How does a binder grip a site that mixes greasy side chains, acidic groups and exposed backbone? Nonpolar surface favors burial, while polar groups give up water at a cost unless they find new partners. That is the problem posed by the Halobacterial output domain-containing protein from Haloarcula, approached here with a nanobody. All structures and binding outcomes below are computed rather than measured.

The target: MSGTEDGGEVVDSVTEPYESITEVLVRAVSTASDCDPIDLPPLAETVDADVLEALFPAPDSDLTVSFEFAGMDIVLQSPATVYVQRVSLPE

The starting nanobody: QVQLQESGGGLVQAGDSLRLSCAASGRTSSINIMGWFRQAPGKEREFVAASDSVRYYPDSVKGRFTISRNNAKNTVYLQMNSLKPEDTAVYYCVASEDRNPRAFLENPESNYWGQGTQVTVSS

Backbone model:
């Protein structure tokens, strides 16, 4: 399930019906940054979680969402995969 | 009322890169989402990229196209790399006052549209 634990890239997916894309996202960022989830900035200041949960899982679409959160580059890819890596260039 | 002006289209060869620009004028402070749709001959319009606080892409262009936005200039850019003949289309700049990205993606007719710029990719 999880990616590397060296503070680098993490890949995780929604694989269970009880998981949400935002829960997997926060978990992946926590792992990549080596921070407890409670110490992360609020996700709502970056993106509307309800919108992400309405868009993902997206088994019948081909959608990618990209943003920066908690000092990381985030990529959400259909159906429900989260990629987390260190910020390379600010926009 | 918002006006959109695209630029940067042209004829290129497969594998080339091209950068499109779209400048918004008029009541630009009400714009929340800006992005791009394209339409190839005989096909339906398709979503290419959009940006608000985050960036949205379909899989067909992921990793090859990058949207960026300069809010001070009310300008959005589409960097298109590794172009393929199937990318040949008229590219339209699209802007929405709606904060909901689903409205942008699913009801594009309610948005502001530019006149389009032709991108042609030869083999």
């Amino acid at each position: 399930m999880s990616g590397t634990e060296d503070g680098g890239e993490v890949v995780d997916s929604v694989t269970e019906p009880y998981e949400s894309i935002t829960e997997v996202l926060v978990r992946a960022v926590s792992t990549a940054s080596d921070c407890d989830p409670i110490d992360l900035p609020p996700l709502a200041e970056t993106v509307d979680a309800d919108v992400l949960e309405a868009l993902f899982p997206a088994p019948d679409s081909d959608l990618t969402v990209s943003f920066e959160f908690a000092g990381m580059d985030i990529v959400l890819q259909s159906p429900a995969t989260v990629y987390v890596q260190r910020v390379s260039l600010p926009e | 009322q918002v006006q959109l002006q695209e630029s940067g289209g042209g004829l290129v060869q497969a594998g080339d890169s091209l950068r499109l620009s779209c400048a918004a004028s008029g009541r630009t402070s009400s714009i929340n989402i800006m992005g791009w749709f394209r339409q190839a001959p005989g096909k339906e319009r398709e979503f290419v990229a959009a940006s608000d606080s985050v960036r949205y892409y379909p899989d067909s262009v992921k990793g090859r196209f990058t949207i960026s936005r300069n809010n001070a200039k009310n300008t959005v850019y589409l960097q298109m790399n590794s172009l393929k003949p199937e990318d040949t289309a008229v590219y339209y700049c699209v802007a929405s006052e709606d904060r909901n990205p689903r409205a942008f993606l699913e009801n594009p007719e309610s948005n502001y549209w530019g006149q389009g710029t032709q991108v042609t990719v030869s083999s």

Residues are numbered sequentially along each chain, without an antibody numbering scheme. Every mutation is in the binder, and each mutant is compared with the current lead, the best design so far.

## An amide at 59

What does D59Q do in CDR2? It is predicted to boost binding, and becomes the current lead. Glutamine keeps the backbone hydrogen bond and packing with target D62, without setting one negative charge beside another. However, binder R99 also gains a salt bridge to target D48, so charge relief need not be the cause.

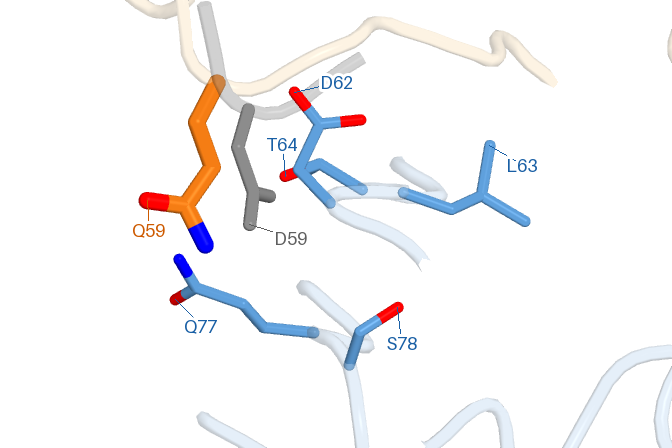
D59Q near target D62, T64 and Q77, with the old side chain gray, the new one orange and target residues blue. Dashes in these pictures mark polar contacts in a single prediction; the text counts only contacts that most of the models share.

## Methionine at 57

Can Y57M stand in for a CDR2 tyrosine? It is predicted to diminish binding sharply, and the model finds no convincing complex. Y57 hydrogen-bonds to target T64 backbone to backbone, which methionine could also do, so the contacts do not explain this.

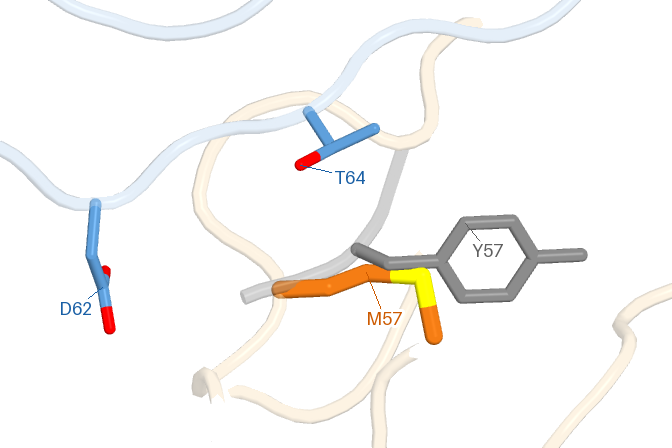
Y57M overlaid on the earlier design's pose, beside target D62 and T64.

## Tryptophan at 57

What about a larger ring, Y57W? This too is predicted to diminish binding greatly, with no reliable placement on the target. Aromatic character alone is apparently insufficient, though the original backbone bond to target T64 offers no clue why.

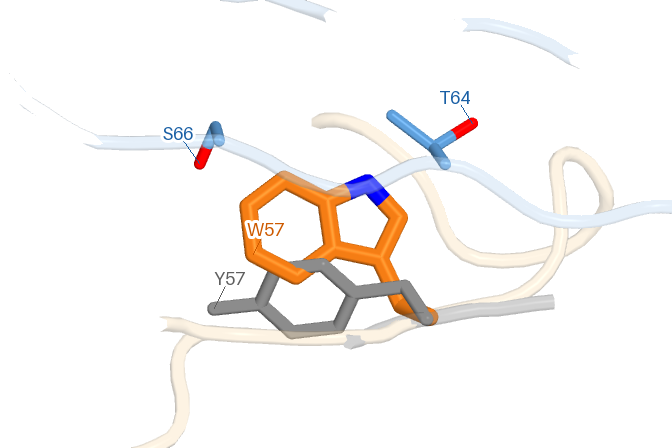
Y57W beside target T64 and S66.

## Positions 53 and 101

How does S53R+P101A fare? The pair is predicted to boost binding, and joins D59Q in the current lead. In CDR2, serine only grazes target T46 and V47, whereas arginine packs against T46 and hydrogen-bonds to the backbone of target A44 and E45. In CDR3, alanine gives up most of proline's packing on target V51 and L55. The new bonds are a plausible benefit, but this mutant cannot separate the two mutations.

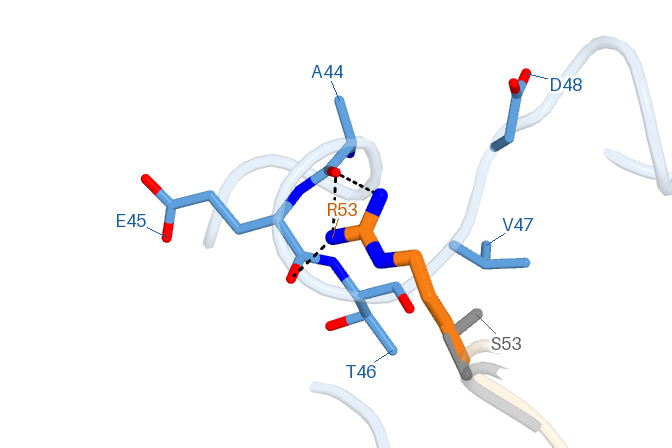
S53R beside target A44, E45, T46 and V47.

## Asparagine at 53

Will a shorter hydrogen-bond donor serve, as in R53N? The mutant is predicted to diminish binding. The bonds to target A44 and E45 disappear, leaving only a faint touch on T46. Asparagine probably lacks the reach to engage those backbone carbonyls.

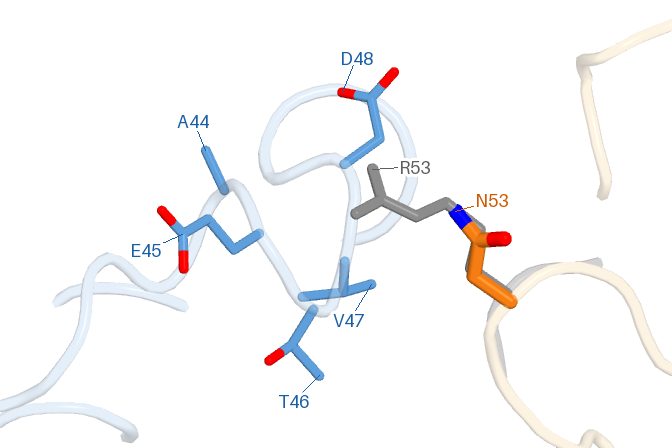
R53N beside target A44, E45 and T46.

## Positions 56 and 58

What follows from Y56K+P58Q in CDR2? Together they are predicted to diminish binding severely, and no dependable pose emerges. Y56 lies against target L55, L63 and V65, while P58 merely brushes target D62. Lysine may suit that greasy patch poorly, and losing proline may loosen the loop, but neither effect is isolated.

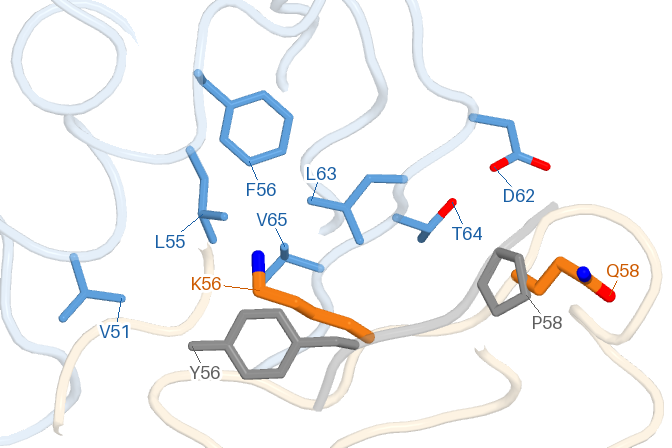
Y56K+P58Q overlaid on the earlier design's pose, near target L55, D62, L63 and V65.

## Leucine at 55

Can CDR2 take the nonpolar R55L? The mutation is predicted to diminish binding heavily, leaving the binder's placement uncertain. R55 packs on target S66, pairs with its backbone and makes a further hydrogen bond to it. Leucine could keep the backbone pairing, so the loss may reflect arginine's length or polar tip.

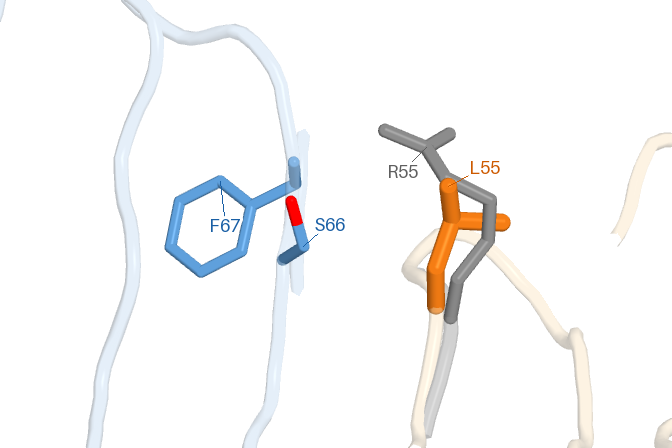
R55L beside target S66 and F67.

## Tyrosine at 105

What does a ring do in CDR3, with L105Y? It is predicted to diminish binding. Leucine rests on target L63, and tyrosine touches both L63 and L55. The extra contact does not account for the decline; perhaps the bulkier, more polar side chain fits less comfortably.

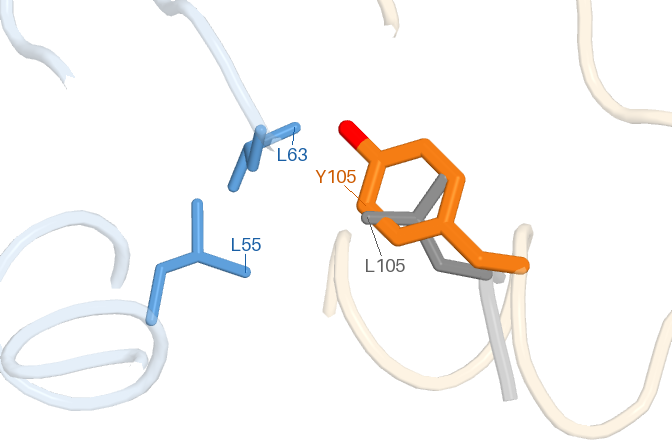
L105Y beside target L55 and L63.

## Leucine at 56

Is hydrophobicity enough, as in Y56L? The mutant is predicted to diminish binding by a wide margin. Tyrosine spans target L55, L63 and V65, but leucine reaches only L63. The patch seems to need a broad surface as well as a greasy one.

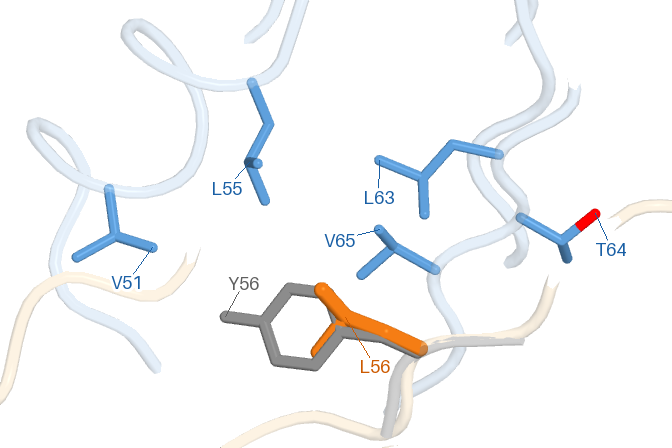
Y56L near target L55, L63 and V65.

## Leucine at 53

How about R53L? This is predicted to diminish binding steeply, with no credible bound arrangement. Leucine might imitate arginine's packing on target T46, but its side chain cannot hydrogen-bond to A44 or E45, which likely matters.

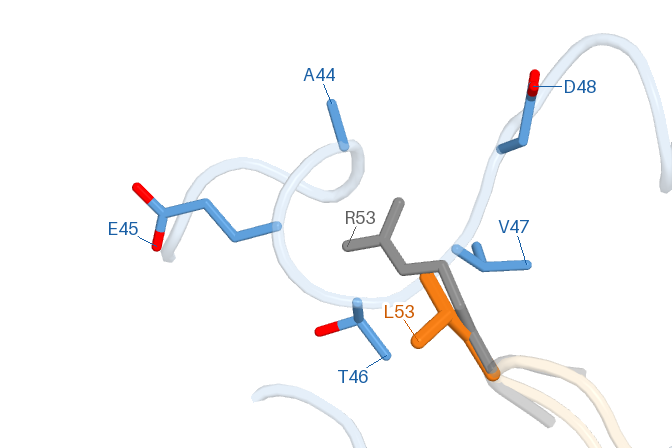
R53L overlaid on the earlier design's pose, beside target A44, E45 and T46.

## Aspartate at 59

What happens on reversing the first mutation with Q59D? Predicted binding is essentially unchanged, and Q59 stays. Aspartate again sits near the like charge of target D62 and loses one hydrogen bond to it, but keeps the backbone pairing and gains a bond to target Q77. These effects may cancel, so glutamine's advantage appears to depend on context.

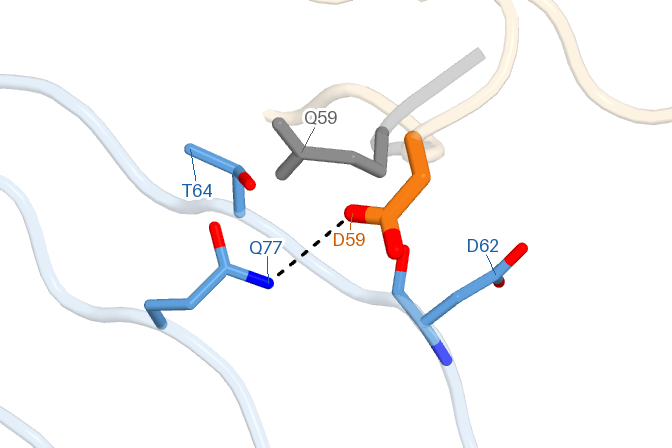
Q59D near target D62, T64 and Q77.

## Positions 53 and 55

Can serine and lysine replace two arginines, in R53S+R55K? The combination is predicted to diminish binding greatly. S53 bonds to the backbone of target T46 but misses A44 and E45. K55 retains packing and backbone pairing with target S66 but drops the additional hydrogen bond. Either loss could contribute.

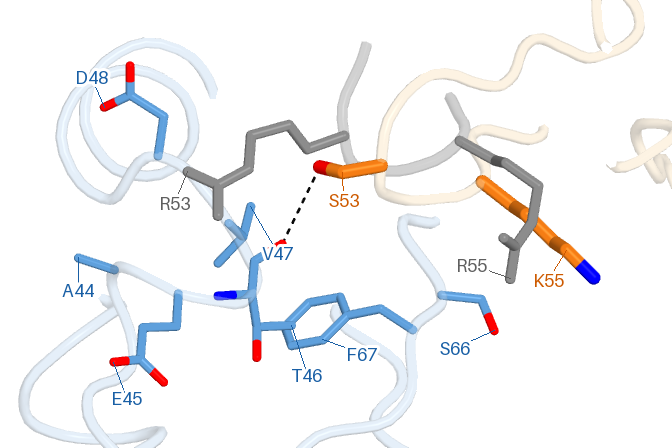
R53S+R55K near target A44, E45, T46 and S66.

## Histidine at 56

Does a different ring serve, with Y56H? It is predicted to diminish binding drastically, and the model cannot settle on a pose. Histidine is smaller and more polar than tyrosine, and probably covers target L55, L63 and V65 poorly, consistent with the other replacements here.

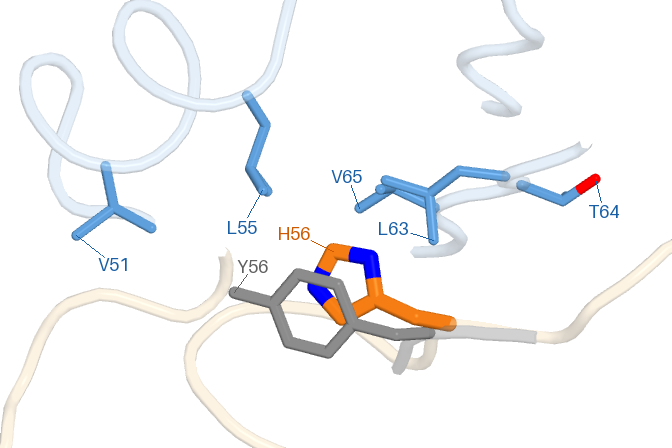
Y56H overlaid on the earlier design's pose, near target L55, L63 and V65.

## Positions 53 and 99

What comes of R53S+R99E? The pair is predicted to diminish binding strongly. Serine again trades the bonds to target A44 and E45 for one to T46, while CDR3 position 99 only skims target V51 with either side chain. Swapping two positive residues for a neutral and a negative one may also be costly near an acidic target, but the blame cannot be divided.

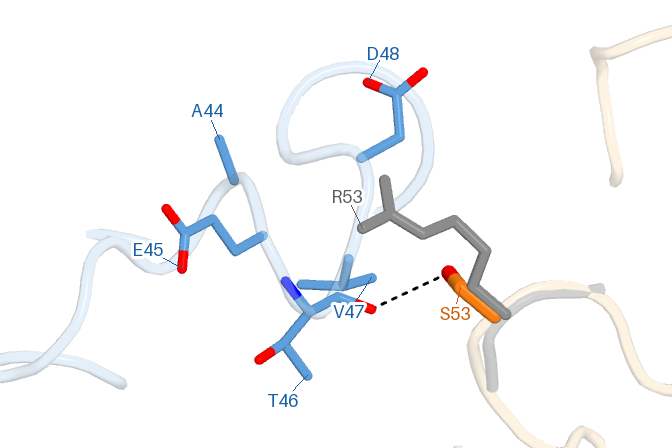
R53S beside target A44, E45 and T46.

## Methionine at 57, revisited

What does Y57M do now that the current lead carries R53 and A101? It is predicted to boost binding, and is carried forward. Methionine keeps the backbone pairing with target T64 and adds another backbone-mediated bond to it. Binder Q59 now packs on T64, while binder R55 loses its extra bond to target S66. Perhaps R53 anchors the loop enough to let it adjust; in any case, the same mutation has opposite outcomes in two backgrounds.

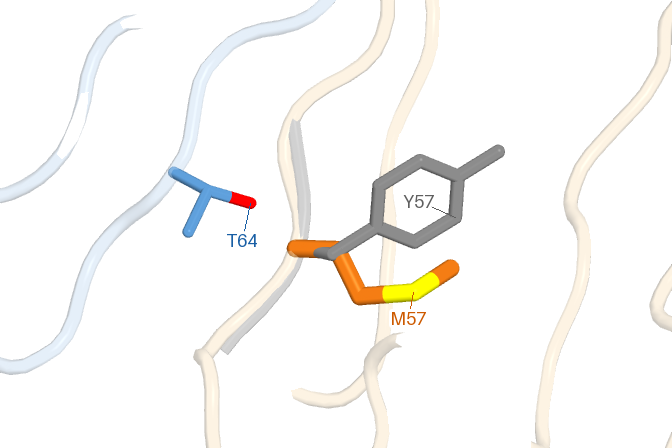
Y57M beside target T64.

## Proline at 101

What does restoring proline with A101P do? Predicted binding holds about level, so alanine remains. Proline packs against target V51 and L55, which alanine hardly reaches, yet brings no clear benefit. This suggests that arginine supplies the gain in S53R+P101A.

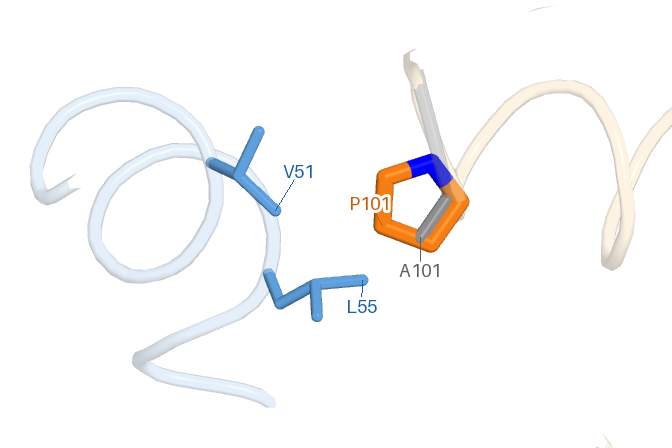
A101P beside target V51 and L55.

## Positions 101 and 102

And what of A101P+R102E? The pair leaves predicted binding much the same, and is not adopted. Proline packs on target V51, while glutamate loses arginine's hydrogen bond to the backbone of target A54 and most of its packing on target L55. These CDR3 contacts appear dispensable, at least with proline alongside.

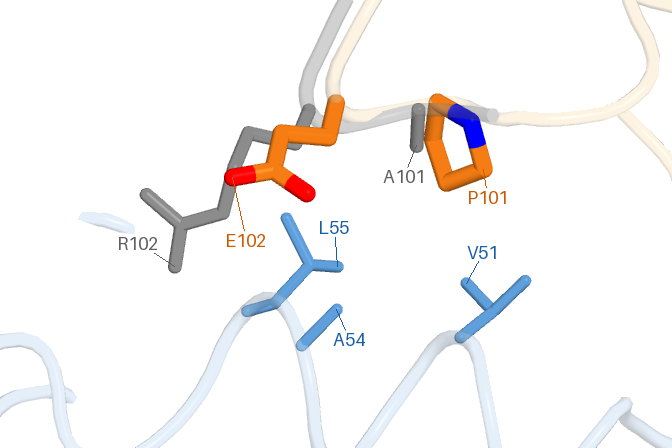
A101P+R102E near target V51, A54 and L55.

## What the target asks for

The best design overall carries S53R+Y57M+D59Q+P101A. It is predicted to bind far better than the start, although its modelled interface is only moderately certain.

Its sequence: QVQLQESGGGLVQAGDSLRLSCAASGRTSSINIMGWFRQAPGKEREFVAASDRVRYMPQSVKGRFTISRNNAKNTVYLQMNSLKPEDTAVYYCVASEDRNARAFLENPESNYWGQGTQVTVSS

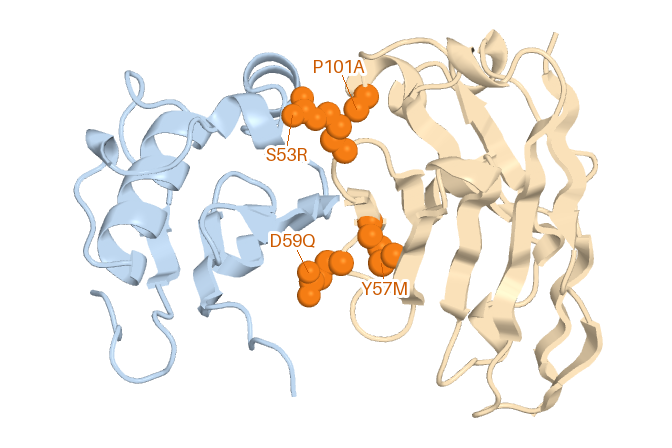
The final complex, with the target pale blue, the binder pale orange and side chains that differ from the start as orange spheres.

The predictions favor an interface carried by CDR2, with binder positions 55, 57 and 59 pairing backbone to backbone with target S66, T64 and D62. At 53 they favor arginine, a long donor that reaches the backbone of target A44, E45 and T46. At 56 they favor tyrosine's broad ring over the nonpolar patch around target L55 and V65. Neighboring binder V54 packs on target V47, V65 and F67, though it is never varied.

Arginine remains the best-supported choice at 55, even without its extra hydrogen bond. Methionine is favored at 57 only in the background containing R53, and 59 accepts glutamine or aspartate in the one comparison made with R53 present. In CDR3, leucine is preferred to tyrosine at 105, R99 forms a modelled salt bridge with target D48, and 101 and 102 look more forgiving.

The predictions argue against short or nonpolar side chains at 53, smaller or more polar ones at 56, leucine at 55 and tryptophan at 57. They also caution against assuming that an added contact helps, or that a mutation behaves alike in every background.